Designing a nanobody against a Magnetococcaceae carrier domain

A protein surface that mixes nonpolar and acidic side chains poses a double problem. A binder must exclude water from the former while leaving the latter either solvated or suitably paired. Here the surface belonged to a carrier domain-containing protein from Magnetococcaceae, and the binder was a 112-residue nanobody. All structures and binding outcomes were computed, not measured.

Target sequence: MQQATIAAILAEAITELNRQLPAESRLQSQDSETILVGEGGVLDSLSLITLFVAVEEQLQEQLDLSLSLLDAMADEGNMAHFHTLGRLTQWLVEQA

Starting nanobody: EVQLVESGGGLVQAGGSLRLSCVASGILVSTSLLAWYRQPPGNERDWVATIHRGVLIYADSVKGRFTVSRDNAKNTLYLQMNSLEPEDTATYYCWDFRKKIWGQGTLVTVSS

Predicted starting complex, target first:
Amino acid sequence: MQQATIAAILAEAITELNRQLPAESRLQSQDSETILVGEGGVLDSLSLITLFVAVEEQLQEQLDLSLSLLDAMADEGNMAHFHTLGRLTQWLVEQA
Amino acid sequence: EVQLVESGGGLVQAGGSLRLSCVASGILVSTSLLAWYRQPPGNERDWVATIHRGVLIYADSVKGRFTVSRDNAKNTLYLQMNSLEPEDTATYYCWDFRKKIWGQGTLVTVSS
């Protein structure tokens, strides 16, 4: 089960993203209900791109998993998986 | 080796237009995650726009004035800048998010 590793990758990527953002643009929480994409979310497109690239790098480095998250999200059948942190975590576990 | 080479900068009057080019090698502009940034004199680099496949995203300060496009056959990314203002004066760079490579930049000066 790689769930703990994937959760750690996401948490670290969010922490690093927040360091690069002005305070008003930061994600305020990191639980499974935290909205990443879609209605109610606070991240602009540049922030999402930055986050996804950082996650992609760590997935390759730590799990030898080659994914383009931006491409995956753009596929119509996958958009719902990116809505919250919990959903994305679960979807990534299924890809590993 | 990945390289990005910007060109097309110059001096232009306020209200004018200018088209910048970014010629890529070692990557395909058609599938890469690319952006335009600019660095005003004495300031940090500011994001201008991003293109990925068919998705185009612009900073609020340039929406409606700037347009990104590409020519896949020439492996070139373009920035069309219209209604230029003196505050658009900057060195403009293209950037590859995944390869983490900058071009050398091209200077745009907008005079009043």

Residues are numbered sequentially along each chain, not by an antibody scheme, and mutations always refer to the nanobody. Each candidate was built from, and compared with, the best design so far, called the working design. The starting nanobody could not be placed reliably on the target.

1. Arg53→Asn + Ile57→Leu + Arg98→Tyr improved predicted affinity. The model now found a defined complex. In CDR2, Asn53 lay against the target's Asp71 and hydrogen-bonded to it, while Leu57 met the target's Ile49. In CDR3, Tyr98 rested on the target's Val53 and hydrogen-bonded to its Glu56. Each pairing was chemically reasonable, but no single mutation could be credited. All three entered the working design.

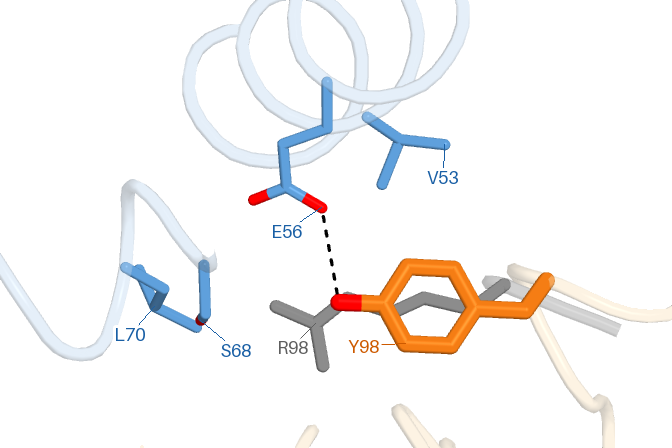
Arg98→Tyr near target Val53, Glu56, Ser68 and Leu70, with the old side chain gray, the new one orange and target residues blue. The close-ups each come from a single predicted structure, whose polar contacts are dashed; a bond that most other predictions lack is treated as absent in the text.

2. Relative to the working design, His52→Arg made the predicted interaction much stronger. In CDR2, histidine had hydrogen-bonded to the target's Ser68 and Asp71 and touched Leu70. Arginine lay against Leu70 and Asp71 and formed a salt bridge with the latter, while the binder's Asn53 kept only its hydrogen bond there. Pairing the carboxylate with a full positive charge probably outweighed the contacts surrendered. Arg52 was carried forward.

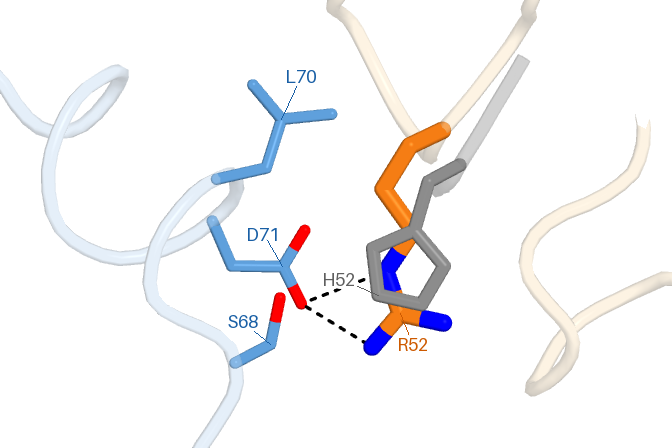
His52→Arg beside target Ser68, Leu70 and Asp71.

3. Following Tyr98→Trp, the target was predicted to be bound far less well. Tyrosine had hydrogen-bonded to the target's Glu56, whereas the mutant had no dependable binding geometry. The bulkier indole, with its donor in a different place, may have fitted poorly. Tyr98 stayed.

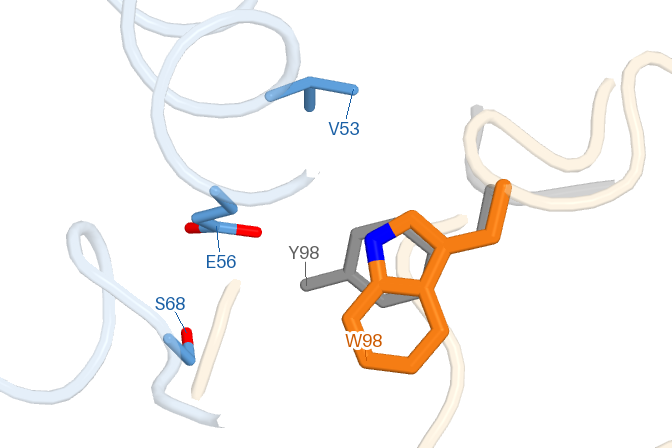
Tyr98→Trp, overlaid on the earlier pose, with target Val53, Glu56 and Ser68.

4. The outcome of Thr50→Asp was a large loss of predicted binding. This CDR2 threonine had rested against the target's Ile49, and without it the model could not settle on a complex. A carboxylate beside a hydrocarbon side chain would lose water and gain no partner, a likely reason for the result. Thr50 was kept.

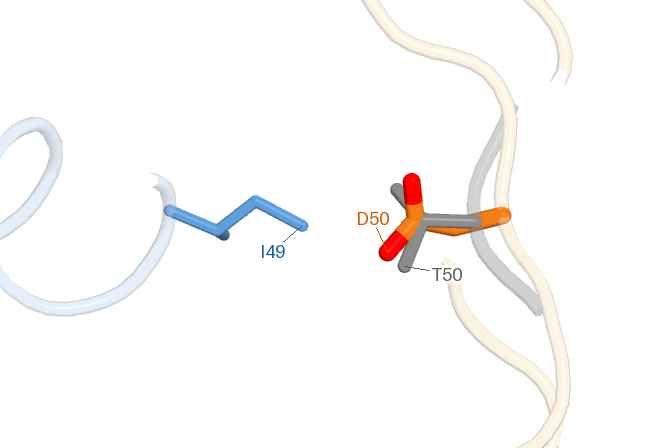
Thr50→Asp, overlaid on the earlier pose, with target Ile49.

5. The mutant Arg52→Asp + Asn53→Gly + Leu57→Phe showed greatly diminished binding in the model. Asp52 hydrogen-bonded to the target's Ser68 and still touched Leu70, but placed a negative charge near Asp71, where the salt bridge had been. Gly53 only grazed Asp71, and Phe57 met Ile49 and Leu70 instead of Ser45 and Ile49. Charge repulsion was a plausible cause, though it was not tested alone. The candidate was discarded.

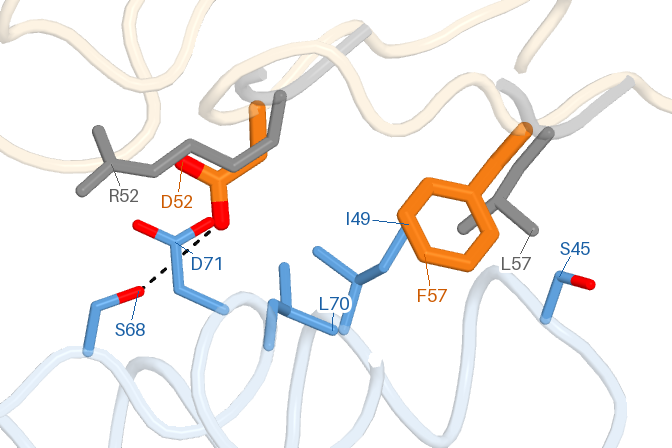
Arg52→Asp and Leu57→Phe among target Ser45, Ile49, Ser68, Leu70 and Asp71.

6. Tyr98→His weakened predicted affinity. Histidine preserved the hydrogen bond to the target's Glu56 and also lay against Val53 and Glu56, so the contacts did not explain the decline. Supplying that hydrogen bond was apparently not enough to replace tyrosine, which remained.

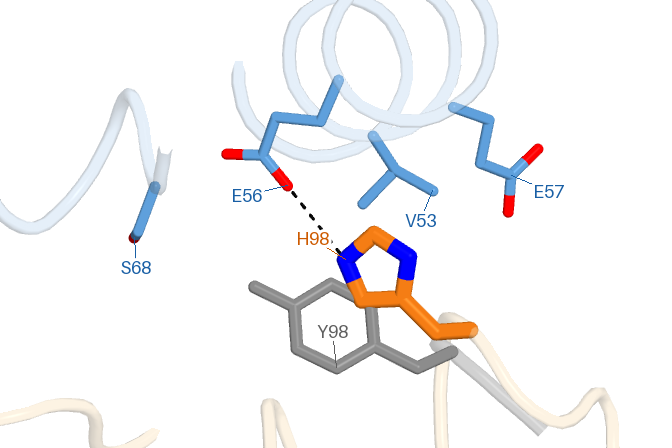
Tyr98→His near target Val53, Glu56, Glu57 and Ser68.

7. Compared with the working design, Asn53→Gly + Leu57→Phe + Tyr98→Phe made the modelled interaction much weaker. No reliable complex emerged. The mutations removed the amide that bonded to the target's Asp71 and the hydroxyl suited to its Glu56, and enlarged the side chain facing Ser45 and Ile49. Their effects could not be separated, and none was adopted.

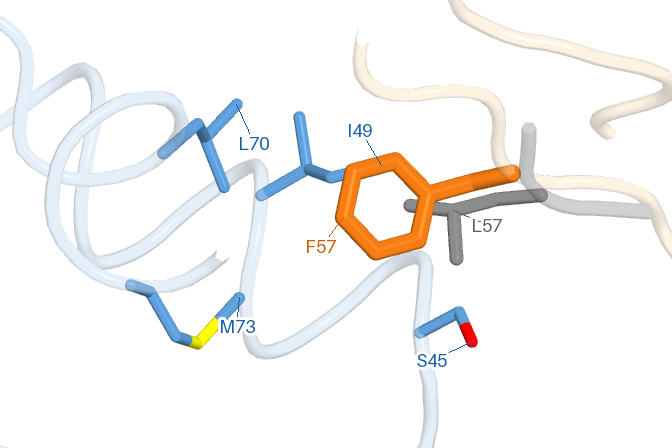
Leu57→Phe near target Ser45, Ile49, Leu70 and Met73.

8. After Leu57→Asp, the target was expected to be bound less well. Leucine had covered the target's Ser45 and Ile49; aspartate touched and hydrogen-bonded to Ser45 but left Ile49, which the binder's Leu56 now reached. Framework Trp47 lost Ser45, Arg52 no longer lay against Asp71, and Asn53 lost its hydrogen bond. The new polar contact seemed poor compensation for this wider disturbance. Leu57 stayed.

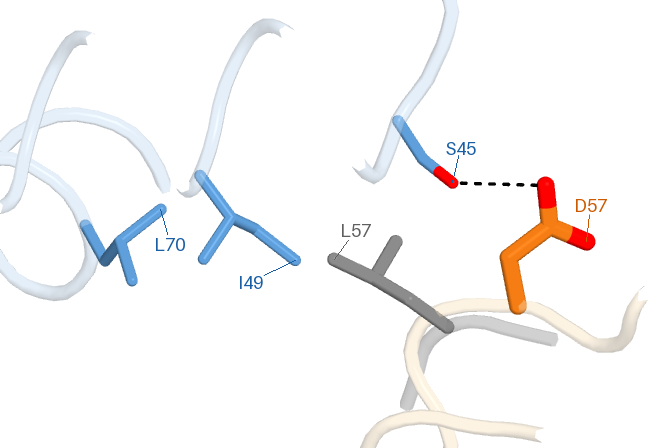
Leu57→Asp near target Ser45, Ile49 and Leu70.

9. Asn53→Asp resulted in a large loss of computed binding. The model no longer placed the nanobody with any certainty. Asparagine can donate a hydrogen bond to the target's Asp71, whereas ionized aspartate, despite its similar shape, cannot and would probably repel it. Asn53 was retained.

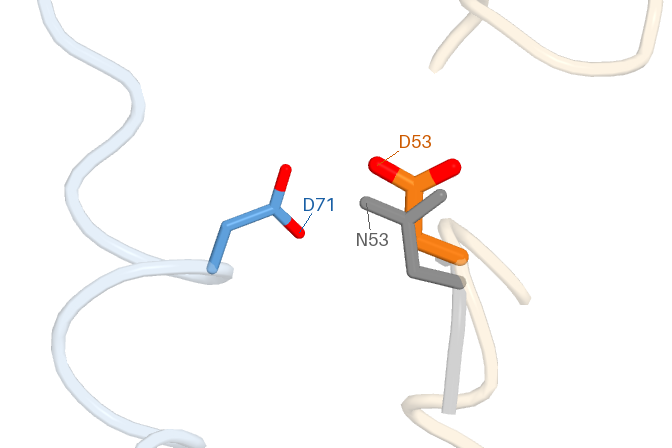
Asn53→Asp beside target Asp71.

10. In the mutant Leu57→Phe, predicted binding was essentially preserved. Phenylalanine covered the target's Ser45 and Ile49 as leucine had, and the binder's Arg52 gained a hydrogen bond to Ser68. This tolerance suggested that the losses in candidates 5 and 7 owed more to their other mutations. With no clear advantage for the ring, leucine stayed.

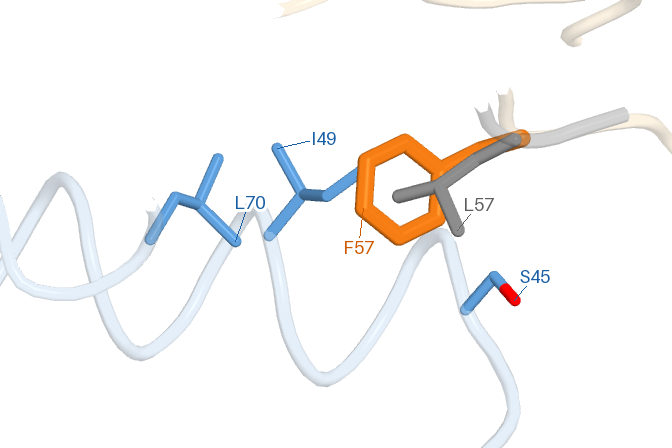
Leu57→Phe beside target Ser45, Ile49 and Leu70.

11. Asn53→Thr sharply weakened predicted affinity. The arrangement in which asparagine bonded to the target's Asp71 gave way to an uncertain one. Threonine can also donate a hydrogen bond, but its shorter, branched side chain may have suited the loop or the approach to Asp71 poorly. The mutation was dropped.

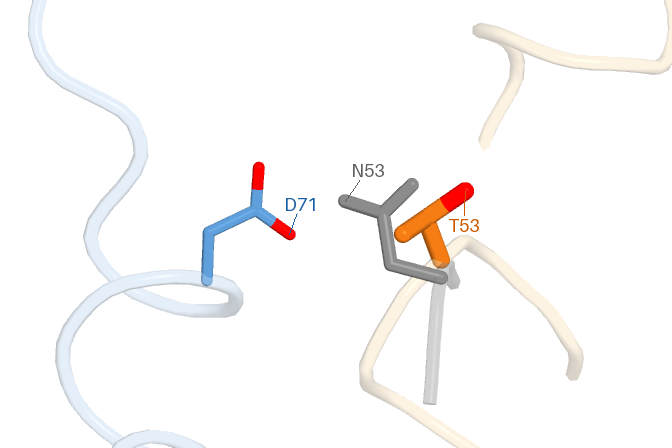
Asn53→Thr beside target Asp71.

12. Against the working design, Tyr98→Asn made the computed interaction much weaker. The model found no convincing complex. Asparagine offered a donor but lacked the ring and reach with which tyrosine had bonded to the target's Glu56. Together with the tryptophan and histidine results, this suggested a requirement for shape as well as polarity. Tyr98 remained.

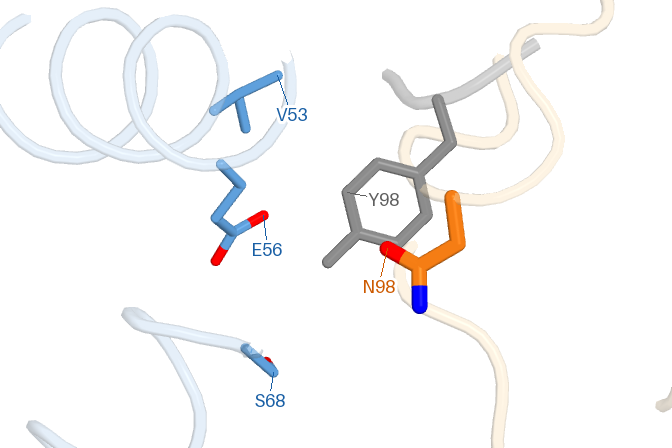
Tyr98→Asn, overlaid near target Val53, Glu56 and Ser68.

13. Following Gly54→Lys, the target was predicted to be bound better. This CDR2 glycine had made no lasting contact with the target. Lysine reached across its Ala74 and formed a salt bridge with Asp75, with no reported loss elsewhere. A hydrocarbon stem ending in a positive charge appeared well matched to a small nonpolar residue beside an acid. Lys54 joined the working design.

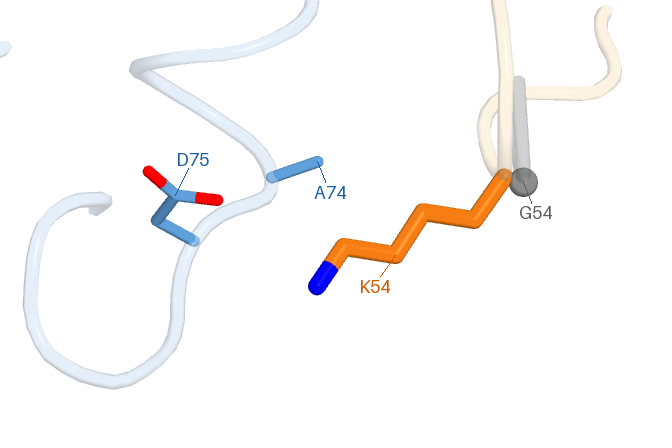
Gly54→Lys beside target Ala74 and Asp75.

14. The outcome of Leu57→Gly was a large drop in predicted binding. Where leucine had covered the target's Ser45 and Ile49, glycine merely brushed Ser45. The binder's Leu56 moved against Ile49, but Trp47 lost both Ser45 and Ile49, and Arg52 lost Leu70. As with aspartate, the changes spread, suggesting that leucine helped seat its neighbors. It was retained.

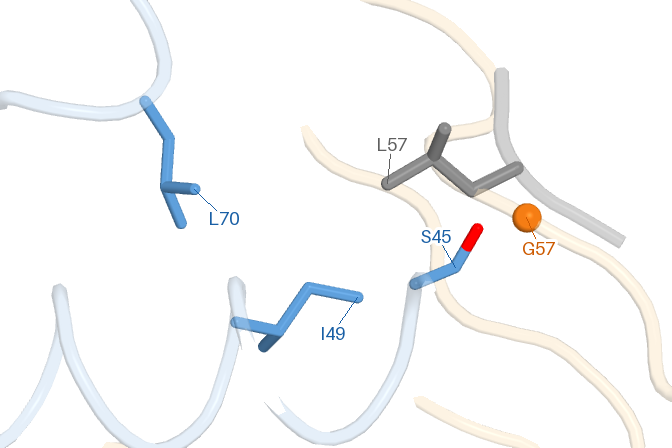
Leu57→Gly near target Ser45, Ile49 and Leu70.

15. The mutant Asn53→Ser + Val55→Ile + Phe97→Tyr had greatly diminished predicted binding. Ser53 kept the hydrogen bond to the target's Asp71, and Ile55 added Ala74 to valine's contact with Leu70, while the binder's Lys54 lost Ala74. In CDR3, Phe97 had touched the target's Leu46, Ile49 and Val53; Tyr97 kept only Ile49, although Tyr98 gained packing against Glu56. A hydroxyl may have been unwelcome on that nonpolar patch, but the cause was not isolated. All three mutations were discarded.

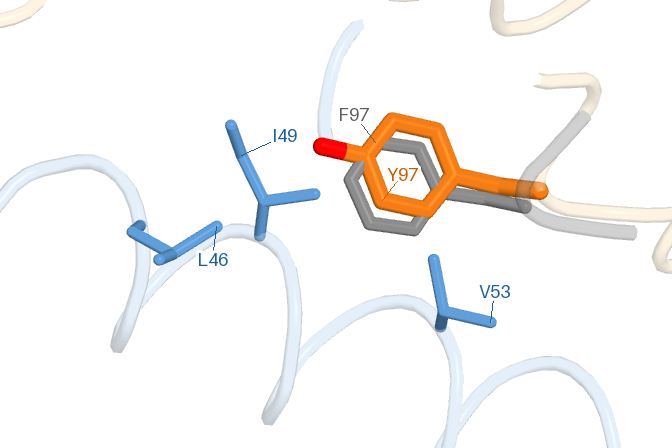
Phe97→Tyr near target Leu46, Ile49 and Val53.

16. Phe97→Gly + Tyr98→Arg + Lys100→Asn greatly weakened predicted affinity. The model could no longer position the binder reliably. These CDR3 mutations removed the rings covering the target's Leu46, Ile49 and Val53, tyrosine's hydrogen bond to Glu56, and lysine's salt bridge to Glu57. Any of these losses could have contributed. The working design was unchanged.

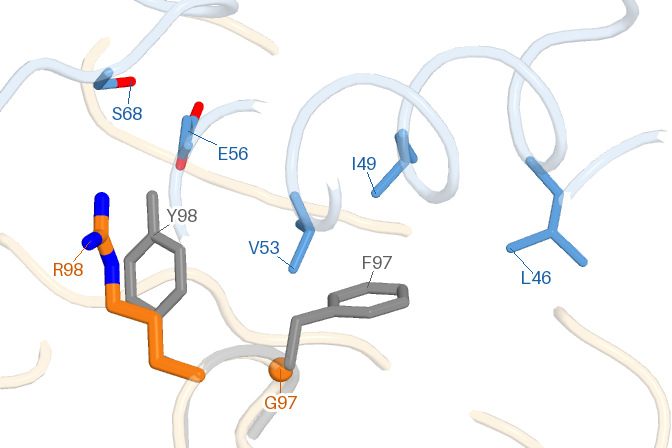
Tyr98→Arg and Phe97→Gly, overlaid on the earlier pose, with target Leu46, Ile49, Val53, Glu56 and Ser68.

17. Relative to the working design, Leu57→Gln made the modelled interaction much weaker. Leucine's contacts with the target's Ser45 and Ile49 gave way to an unresolved placement. Glutamine has comparable bulk but a polar end, so this result, with those for aspartate, glycine and phenylalanine, pointed to a need for nonpolar surface. Leu57 stayed.

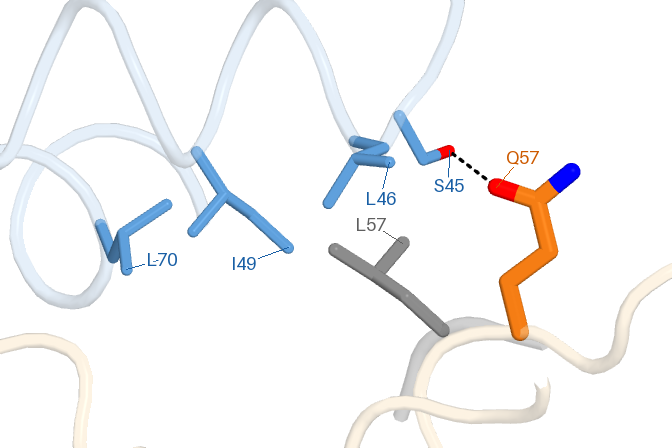
Leu57→Gln near target Ser45, Leu46, Ile49 and Leu70.

18. With Lys54→Tyr, the target was predicted to be bound less well. Lysine had touched the target's Ala74 and paired with Asp75, but tyrosine made no persistent contact, and the binder's Val55 also lost Leu70. Since neither glycine nor tyrosine engaged the target here, lysine's charge and flexible reach probably mattered more than bulk. Lys54 was kept.

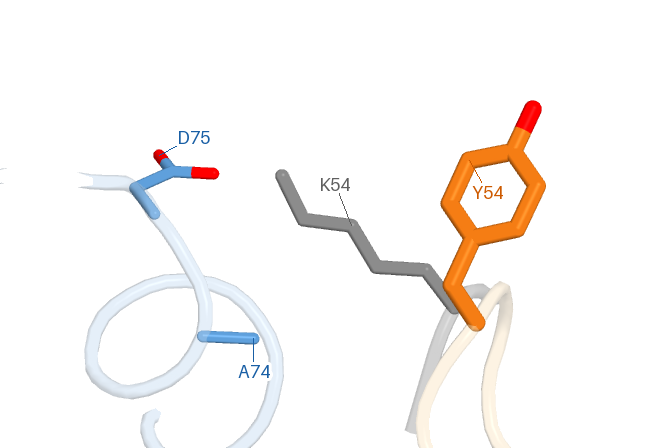
Lys54→Tyr near target Ala74 and Asp75.

The best design overall was candidate 13, carrying His52→Arg + Arg53→Asn + Gly54→Lys + Ile57→Leu + Arg98→Tyr. It was predicted to bind far better than the starting nanobody, through a confidently modelled interface.

Final nanobody: EVQLVESGGGLVQAGGSLRLSCVASGILVSTSLLAWYRQPPGNERDWVATIRNKVLLYADSVKGRFTVSRDNAKNTLYLQMNSLEPEDTATYYCWDFYKKIWGQGTLVTVSS

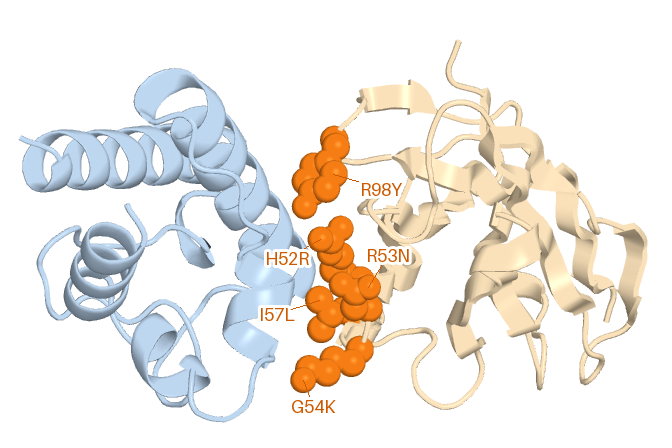
The final complex, with the target pale blue, the binder pale orange and side chains that differ from the start as orange spheres.

The predictions favored a binder that covered the target's nonpolar residues and met the nearby acids with positive charges or well-placed donors. The target's helical Ser45, Leu46, Ile49 and Val53 were covered by the binder's Trp47, Thr50, Leu57 and Phe97, and its Leu70 by Val55, Arg52 and CDR1 Leu33. Position 57 needed a sizeable nonpolar side chain, either leucine or phenylalanine. Among the acids, Asp71 was best served by Arg52 and the neutral amide of Asn53, Asp75 by Lys54, and Glu56 by Tyr98, which no tested replacement equalled. Lys100 paired with Glu57, although it, like Trp47, Leu33, Val55 and Phe97, was never varied alone.

The predictions argued against negative charge beside the target's Asp71 or Ile49, against glycine or polar side chains at binder position 57, and against assuming that any donor could stand in for Asn53 or Tyr98.